# Designing a minibinder against RimM

The binding site on ribosome maturation factor RimM, from an Anaerolineae bacterium, mixes acidic loops, nonpolar patches and exposed backbone groups. A binder must cover the greasy surfaces while compensating the polar groups it takes away from water.

Target sequence: MGGQRVAAGREPPEFLVVGRVAGPFGVRGEVKVLLDTDFPELVLRATHLFLGDPPVRYPVVQARMQRGMAVLKLLGCEDRAAAEALRGLEVQVRREEAPACGEGEYYYYELIGLQVWSTEGEWLGEVTDVWPTGSNEVLVVRGKGKEWLLPAVEPIVRRVDLEAGRIEVLLLEGLR

Starting binder sequence: MEKLSEEEKEELEKLYEELSERIKKMNLDEYIEFAKEKRDFYRKFFKYRRQEFPLELRRMKVKR

Predicted starting complex, target first:
């Protein structure tokens, strides 16, 4: 059940952003990367990464953490000028490299676009965003000119069915 | 939304952190009302975050 479990009829992204090049590190072509992922290992153990838009594949010679950033030596990036040219580029992995989620866990990209229905059969809309607020995430659902803010907790989110492309929610008092 | 100055970005980040700490102390009923009360802030904040940091590889777990 890993990998390709995004809702039917939706085109999942081929590449997933895990960081951004912050600039050169040193004078021999290394780059420092600000990581933005739950899985820093995907960068630190990678044999290849994809940079920019469109994504360009770079073999990774060496990767290490230093002072809160990843420092990467990329094949073919041999001096500071070459590293500087990569500043600001998004660092990406292929979707297939994302670890399988545990039960009840979902990647944000899997949730975007799912159709949301109440347990009473009311269509609420589709998920347009997921907000990490410091506690449970909030699903932002929009349909028919309304916006719903649904905490991602079992009393509310009753079922997530990625294959069917839908989420079932219980509309507790106060959610309207 | 207009592009934000660096000072405005800092102010948004600071408020986000403050609100995040407050939320940790809330029960579900309080959280539902708080999210609705701060909807405009969160919409603005996450719109800014998505422009600066595209959708990232992050997980959500549906919690008990």
């Amino acid at each position: 059940m890993g990998g390709q479990r995004v809702a039917a009829g939706r085109e999942p992204p081929e590449f997933l952003v895990v960081g951004r090049v912050a600039g050169p590190f040193g004078v021999r072509g290394e780059v420092k990367v600000l990581l933005d992922t739950d899985f820093p290992e995907l960068v630190l153990r990678a044999t290849h990464l994809f940079l920019g838009d469109p994504p360009v594949r770079y073999p990774v010679v060496q990767a290490r953490m230093q002072r809160g950033m990843a420092v990467l030596k990329l094949l073919g990036c041999e001096d500071r000028a070459a590293a500087e040219a990569l500043r600001g580029l998004e660092v990406q992995v292929r979707r297939e490299e994302a670890p399988a989620c545990g039960e009840g866990e979902y990647y944000y990209y899997e949730l975007i676009g799912l159709q949301v229905w109440s347990t009473e059969g009311e269509w609420l809309g589709e998920v347009t965003d997921v907000w990490p607020t410091g506690s449970n995430e909030v699903l932002v659902v929009r349909g028919k000119g309304k916006e719903w803010l649904l905490p991602a907790v079992e009393p509310i989110v009753r079922r997530v069915d990625l294959e069917a492309g839908r989420i079932e929610v219980l509309l507790l008092e106060g959610l309207r | 939304m207009e592009k934000l100055s660096e000072e405005e970005k800092e102010e948004l980040e600071k408020l986000y952190e403050e609100l995040s700490e407050r939320i940790k102390k809330m029960n579900l009923d309080e959280y539902i009302e708080f999210a609705k009360e701060k909807r405009d802030f969160y919409r603005k904040f996450f719109k800014y975050r998505r422009q600066e940091f595209p959708l990232e590889l992050r997980r959500m777990k549906v919690k008990r």

The 64-residue binder meets the target with two helices and an extended tail containing a short strand. Nothing here is measured: structures and outcomes are all predictions. Each mutant is made from, and compared with, the template, meaning the best design so far.

## Y16P+F46W+K61R

Problem: What follows from Y16P in the first helix, F46W in the second and K61R in the strand?

Solution: A large predicted loss. In the template, binder Y16 hydrogen-bonds to the backbone of target P132, F46 rests against target W131 and P132, and K61 touches target E105. The mutant cannot be placed reliably, so its contacts explain nothing, though proline may disrupt the helix.

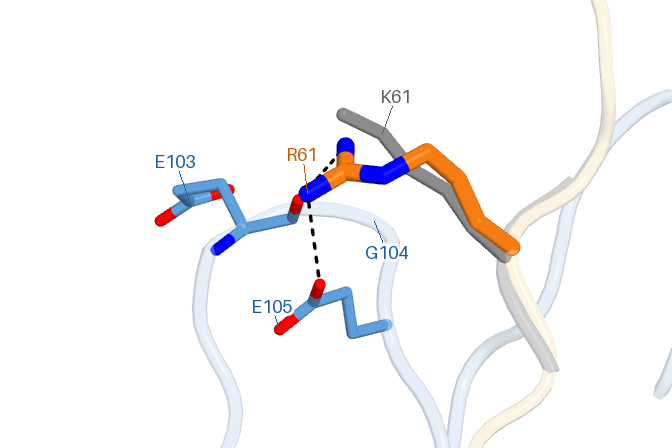
K61R beside target E103, G104 and E105, with the old side chain gray, the new one orange and target residues blue. Each close-up shows one of several predicted models, with close polar atoms joined by dashes; the description keeps to bonds found in a majority of the models.

## R39F+R43P+R64I

Problem: How does the binder fare with R39F+R43P in the second helix and R64I at its end?

Solution: Predicted affinity decreases sharply. The replaced arginines form salt bridges, R39 and R43 with target E147 and R64 with target E154. No trustworthy complex emerges for the mutant; lost charge pairs and a proline within a helix are both plausible causes.

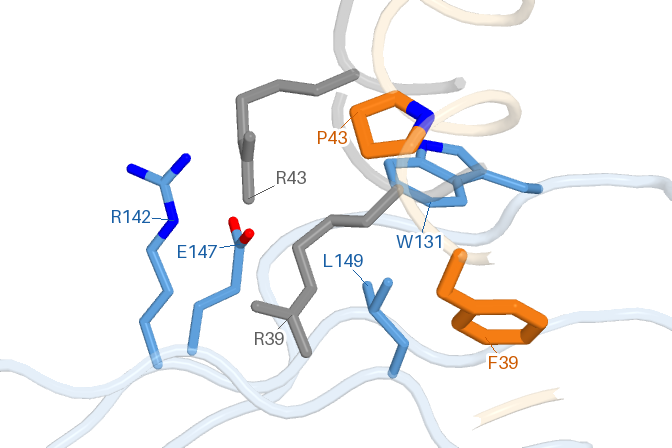
R39F and R43P with target W131, R142, E147 and L149.

## Y31N+R43F+R50E

Problem: What does Y31N+R43F+R50E, all in the second helix, do?

Solution: Predicted affinity is about unchanged, and the template stays. Binder N31 hydrogen-bonds to target N136 but gives up tyrosine's contacts with T133, V138 and P151, while E50 loses the salt bridge to target D129. Binder F43 trades its predecessor's bridge to target E147 for packing across W131, V140, R142 and E147. Removing a positive charge near target R142 may offset the losses.

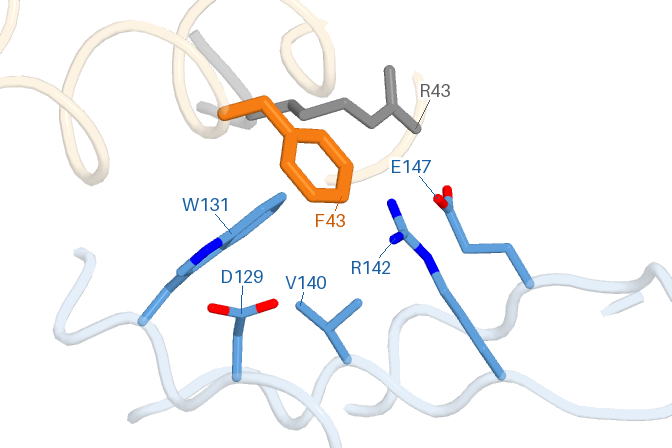
R43F among target W131, V140, R142 and E147.

## R43K+E52V+K61N

Problem: What happens with R43K+E52V in the second helix and K61N in the strand?

Solution: This mutant is expected to be a much weaker binder. Binder K43 loses steady contact with target W131 and E147, and V52 loses the backbone hydrogen bond to target R20. The binder shifts, taking position 61 from target E105 to V17 and D36. The tail seems to slip out of register, but no single edit can be blamed.

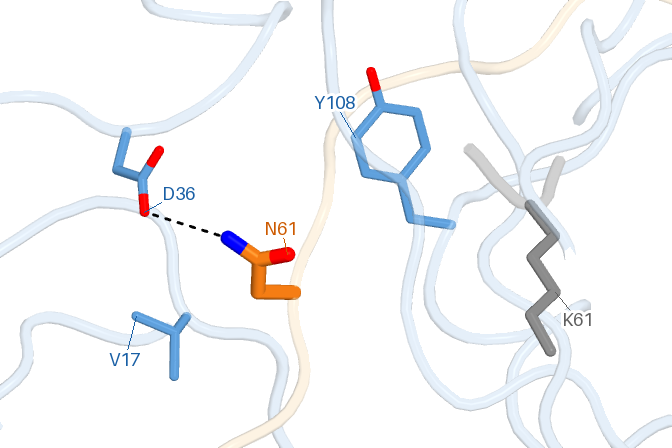
K61N near target V17, D36 and Y108, with the old binder overlaid on the new pose.

## R39N+L57T+R58I

Problem: How do R39N in the second helix and L57T+R58I in the tail compare with the template?

Solution: The mutant is inferior by the score. Binder T57 still touches target L16 and V18 but no longer reaches F39, A98 or Y107. Binder N39 and I58 forfeit salt bridges to target E147 and D36, respectively. An underfilled nonpolar pocket and lost charge pairing could both contribute.

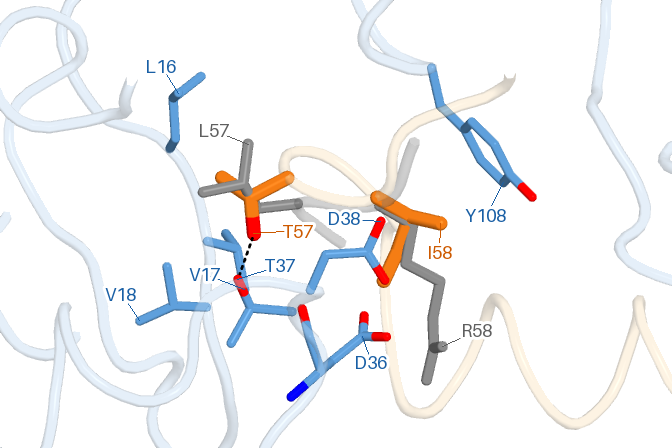
L57T and R58I with target L16, V18, D36, T37, D38 and Y108.

## R59L

Problem: What is the effect of R59L alone, in the binder's strand?

Solution: Predicted affinity increases, and R59L enters the template. Leucine surrenders arginine's salt bridges to target D38 and E105, keeps the backbone hydrogen bond to D38, and lies against F39, E105 and Y107. Despite the nearby acids, this partly aromatic surface apparently prefers a nonpolar partner, perhaps because shielding a charge from water is costly.

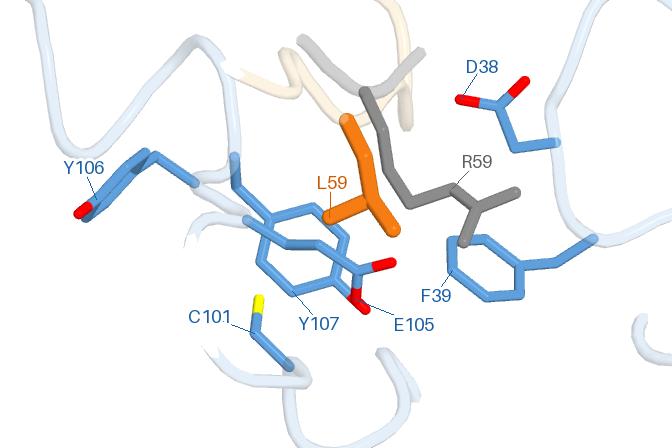
R59L among target D38, F39, E105 and Y107.

## L55P

Problem: How does the loop before the strand respond to L55P?

Solution: The edit is predicted to diminish binding greatly. In the current template, binder L55 makes a backbone hydrogen bond with target V17 and touches Y108 and Y109. Proline sits against target D36 and Y108 instead, and binder E56 now bonds to target V17. Proline's rigid ring and missing amide hydrogen probably force the loop to rearrange.

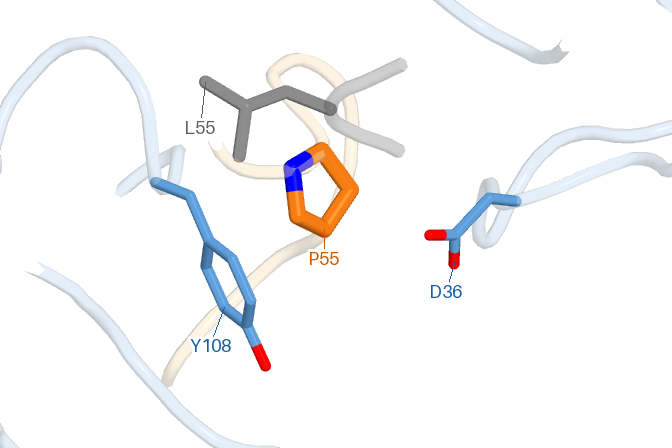
L55P near target D36 and Y108, with the old binder overlaid on the new pose.

## E56T+R58K+K63R

Problem: What comes of the tail edits E56T+R58K+K63R?

Solution: A predicted gain, and all three are carried forward. Binder T56 replaces a negative charge near target D36 with a hydrogen bond to that residue's backbone. Binder K58 keeps the salt bridge to target D36 and adds contact with T37 and D38, while R63 preserves backbone bonds to target A152 and E154. Relief of repulsion is a reasonable explanation, although E56T is not tested alone.

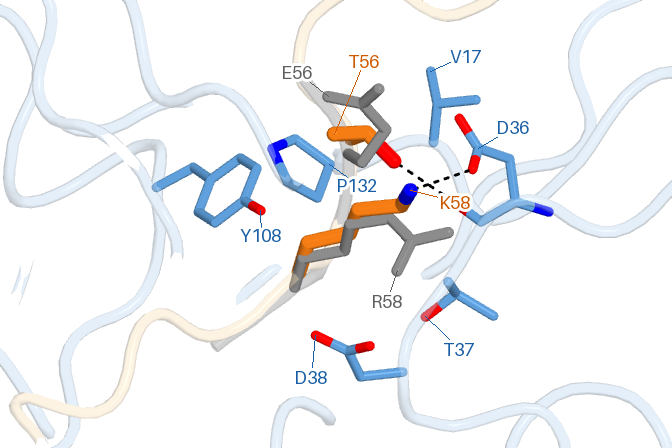
R58K and E56T with target D36, T37, D38 and Y108.

## I23A+Y31F+K61R

Problem: What results from I23A+Y31F in the helices and K61R in the strand?

Solution: The mutant is expected to be a stronger binder and becomes the template. Binder F31 loses tyrosine's hydrogen bonds to target T133 and N136 but nestles among T133, S135, N136, V138 and P151. The smaller A23 only grazes target T133 and S135, and R61 gains a salt bridge to target E105. That bridge or an easier fit against the target loop may be responsible.

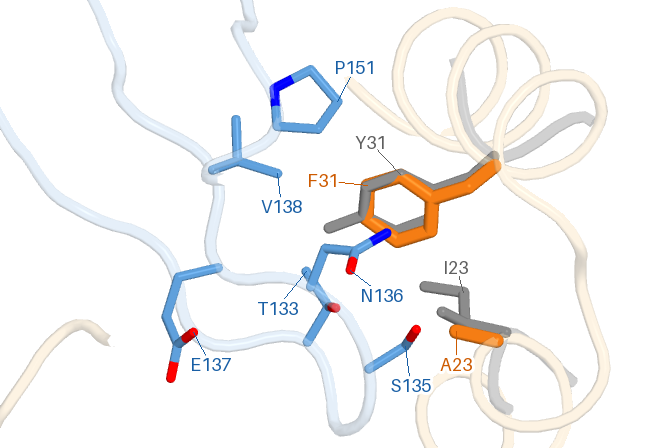
Y31F and I23A with target T133, S135, N136, V138 and P151.

## R64K

Problem: What does R64K do at the binder's C-terminus?

Solution: Predicted binding holds level, so the template keeps R64. Either side chain only brushes target E154 here, which may explain why exchanging one positive charge for another matters little.

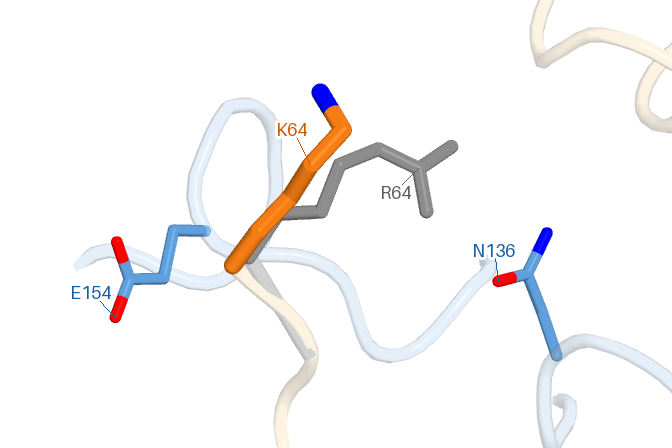
R64K near target N136 and E154.

## L57W

Problem: How does L57W in the tail loop fare?

Solution: Predicted affinity decreases. Tryptophan retains target L16, A98 and Y107 and reaches Y109, but loses V18 and F39 along with leucine's backbone hydrogen bonds to target V17, T37 and D38. The ring appears too bulky to sit in the pocket without displacing the binder's backbone.

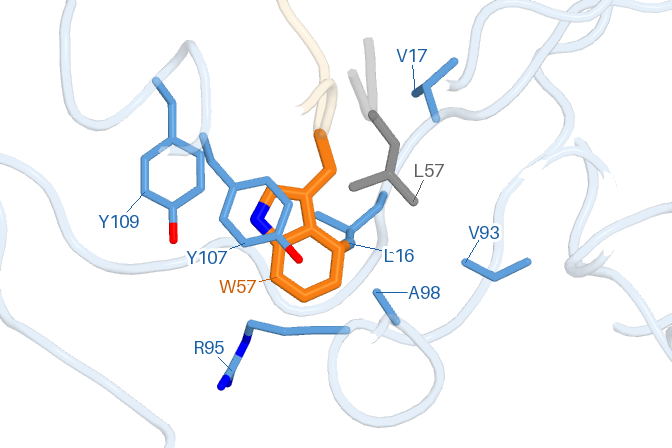
L57W among target L16, V17, A98, Y107 and Y109.

## F46A+L59R+R64K

Problem: What follows from F46A in the second helix with L59R+R64K in the tail?

Solution: A predicted loss. Binder A46 gives up most of phenylalanine's contact with target W131 and P132, while R59 and K64 form salt bridges to target E105 and E154, respectively. Undoing the favorable R59L probably contributes, and removing the aromatic ring may add to the cost.

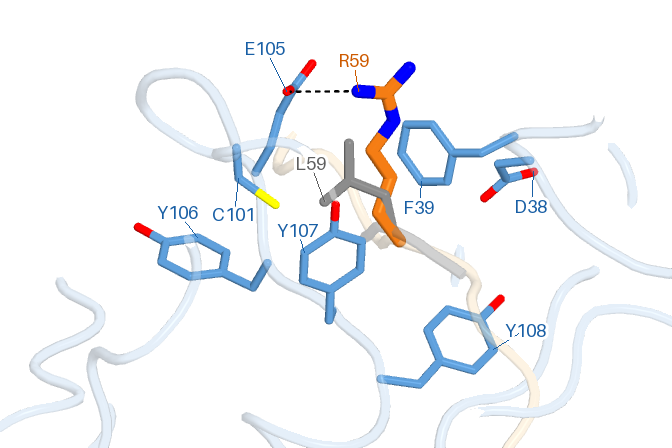
L59R among target D38, F39, E105 and Y107.

## A23N+L57N+L59Y

Problem: How do A23N in the first helix and L57N+L59Y in the tail affect the design?

Solution: They are predicted to diminish binding. Binder N23 gains hydrogen bonds to target T133 and S135, and Y59 still covers target F39, E105 and Y107. Binder N57, however, loses target F39, A98 and Y107 and the backbone pairing with V17 and D38. As with L57T, a polar residue in this pocket is a likely, though unisolated, cause.

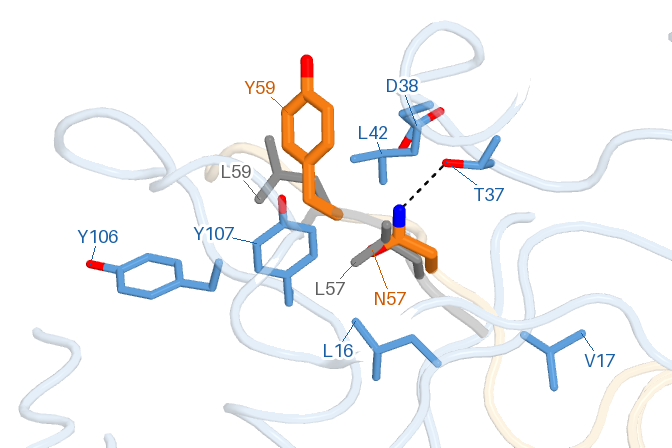
L57N and L59Y with target L16, V17, T37, D38 and Y107.

## A35V+L59A+R61Q

Problem: What happens with A35V in the second helix and L59A+R61Q in the strand?

Solution: The mutant roughly ties by the score and is not adopted. Binder V35 makes fuller contact with target L149 and reaches V138, and A59 still touches target F39, E105 and Y107. Binder Q61 exchanges the salt bridge to target E105 for hydrogen bonds to the backbone of E103 and G104. The edits may each be tolerated, or their effects may cancel.

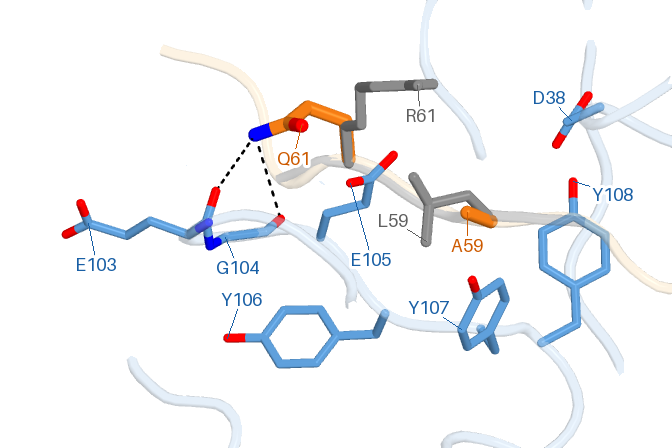
L59A and R61Q with target D38, E103, G104, E105 and Y107.

## F31K+R39H+K58Y

Problem: What is the effect of F31K+R39H in the second helix and K58Y in the tail?

Solution: The mutant is far inferior by the score. Binder K31 hydrogen-bonds to target S135 and N136 but abandons V138 and P151. Binder H39 and Y58 make hydrogen bonds in place of salt bridges to target E147 and D36, respectively. Since the mutant containing Y31N holds level, losing the ring seems an incomplete explanation; a charge at position 31 or the lost bridges may matter too.

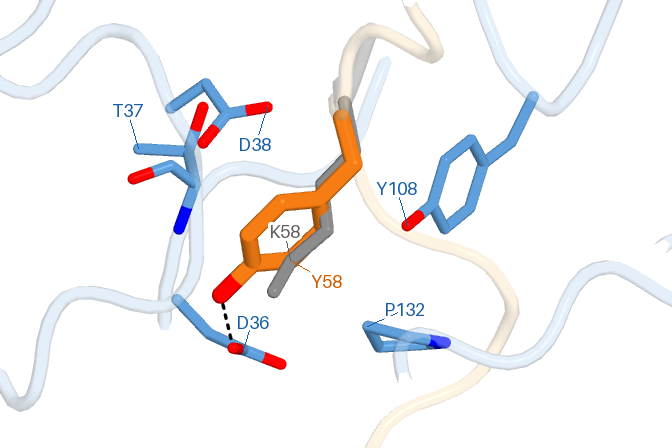
K58Y with target D36, T37, D38 and Y108.

## L59M

Problem: How does L59M in the strand compare with the template?

Solution: Predicted affinity is essentially the same, and leucine stays. Methionine keeps the backbone bond to target D38 and the contacts with F39, E105 and Y107, touching C101 in place of Y106. The site seems to accept more than one aliphatic shape.

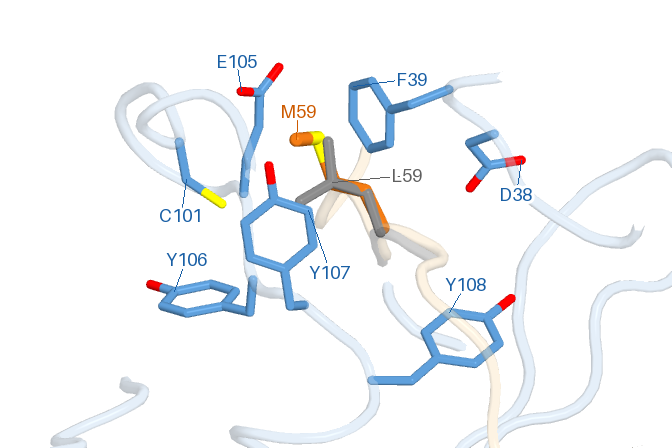
L59M among target D38, F39, C101, E105 and Y107.

## P54V+L55Q+M60Y

Problem: What comes of P54V+L55Q in the loop and M60Y in the strand?

Solution: This mutant is expected to be a weaker binder. Binder position 54 moves from target E90 to V17, and Q55 bonds to target D36 instead of V17. Binder Y60 keeps its backbone pairing with target Y106 and gains P132, but loses L139 and A152. Binder L57 also loses its backbone bonds to target V17 and D38, suggesting that the edits together unseat the loop.

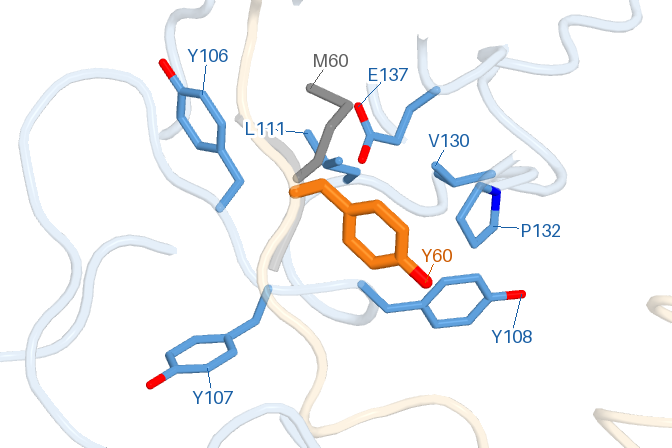
M60Y among target Y106, Y108, L111, V130, P132 and E137.

## The final design

The best design carries I23A+Y31F+E56T+R58K+R59L+K61R+K63R, a large predicted gain over the start.

Final binder sequence: MEKLSEEEKEELEKLYEELSERAKKMNLDEFIEFAKEKRDFYRKFFKYRRQEFPLTLKLMRVRR

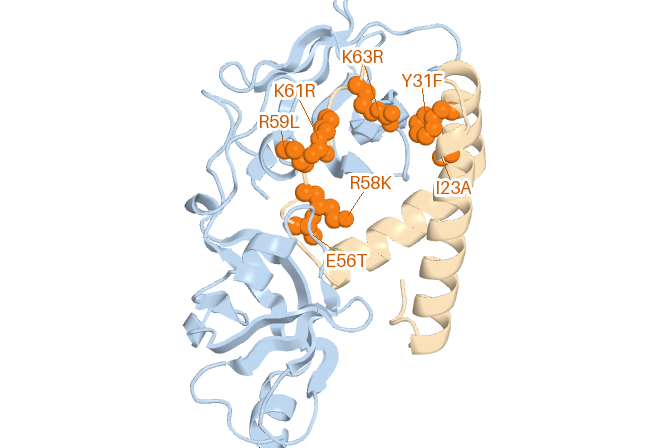
The final complex, with the target pale blue, the binder pale orange and side chains that differ from the start as orange spheres.

## What RimM wants from a binder

The predictions favor an extended tail whose backbone pairs with target V17, D38, G104, Y106, Y108, A152 and E154. Binder position 57 does best with leucine, and position 59 with an aliphatic residue such as leucine or methionine. Binder M60 fills the patch around target L111 and L139. On the evidence of combined edits, the target's acids suit a neutral residue at binder position 56 and a positive one at 58; arginine fits at 61 but may be replaceable.

On the helices, the favored design sets binder F31 against target V138 and P151 and binder F46 against target W131 and P132. Binder arginines 39, 43 and 50 pair with target E147 and D129, although not every bridge appears essential.

The predictions argue against proline at binder position 55, tryptophan at 57 and arginine at 59. Less directly, they discourage prolines within the helices, small polar residues at 57 and lysine at 31.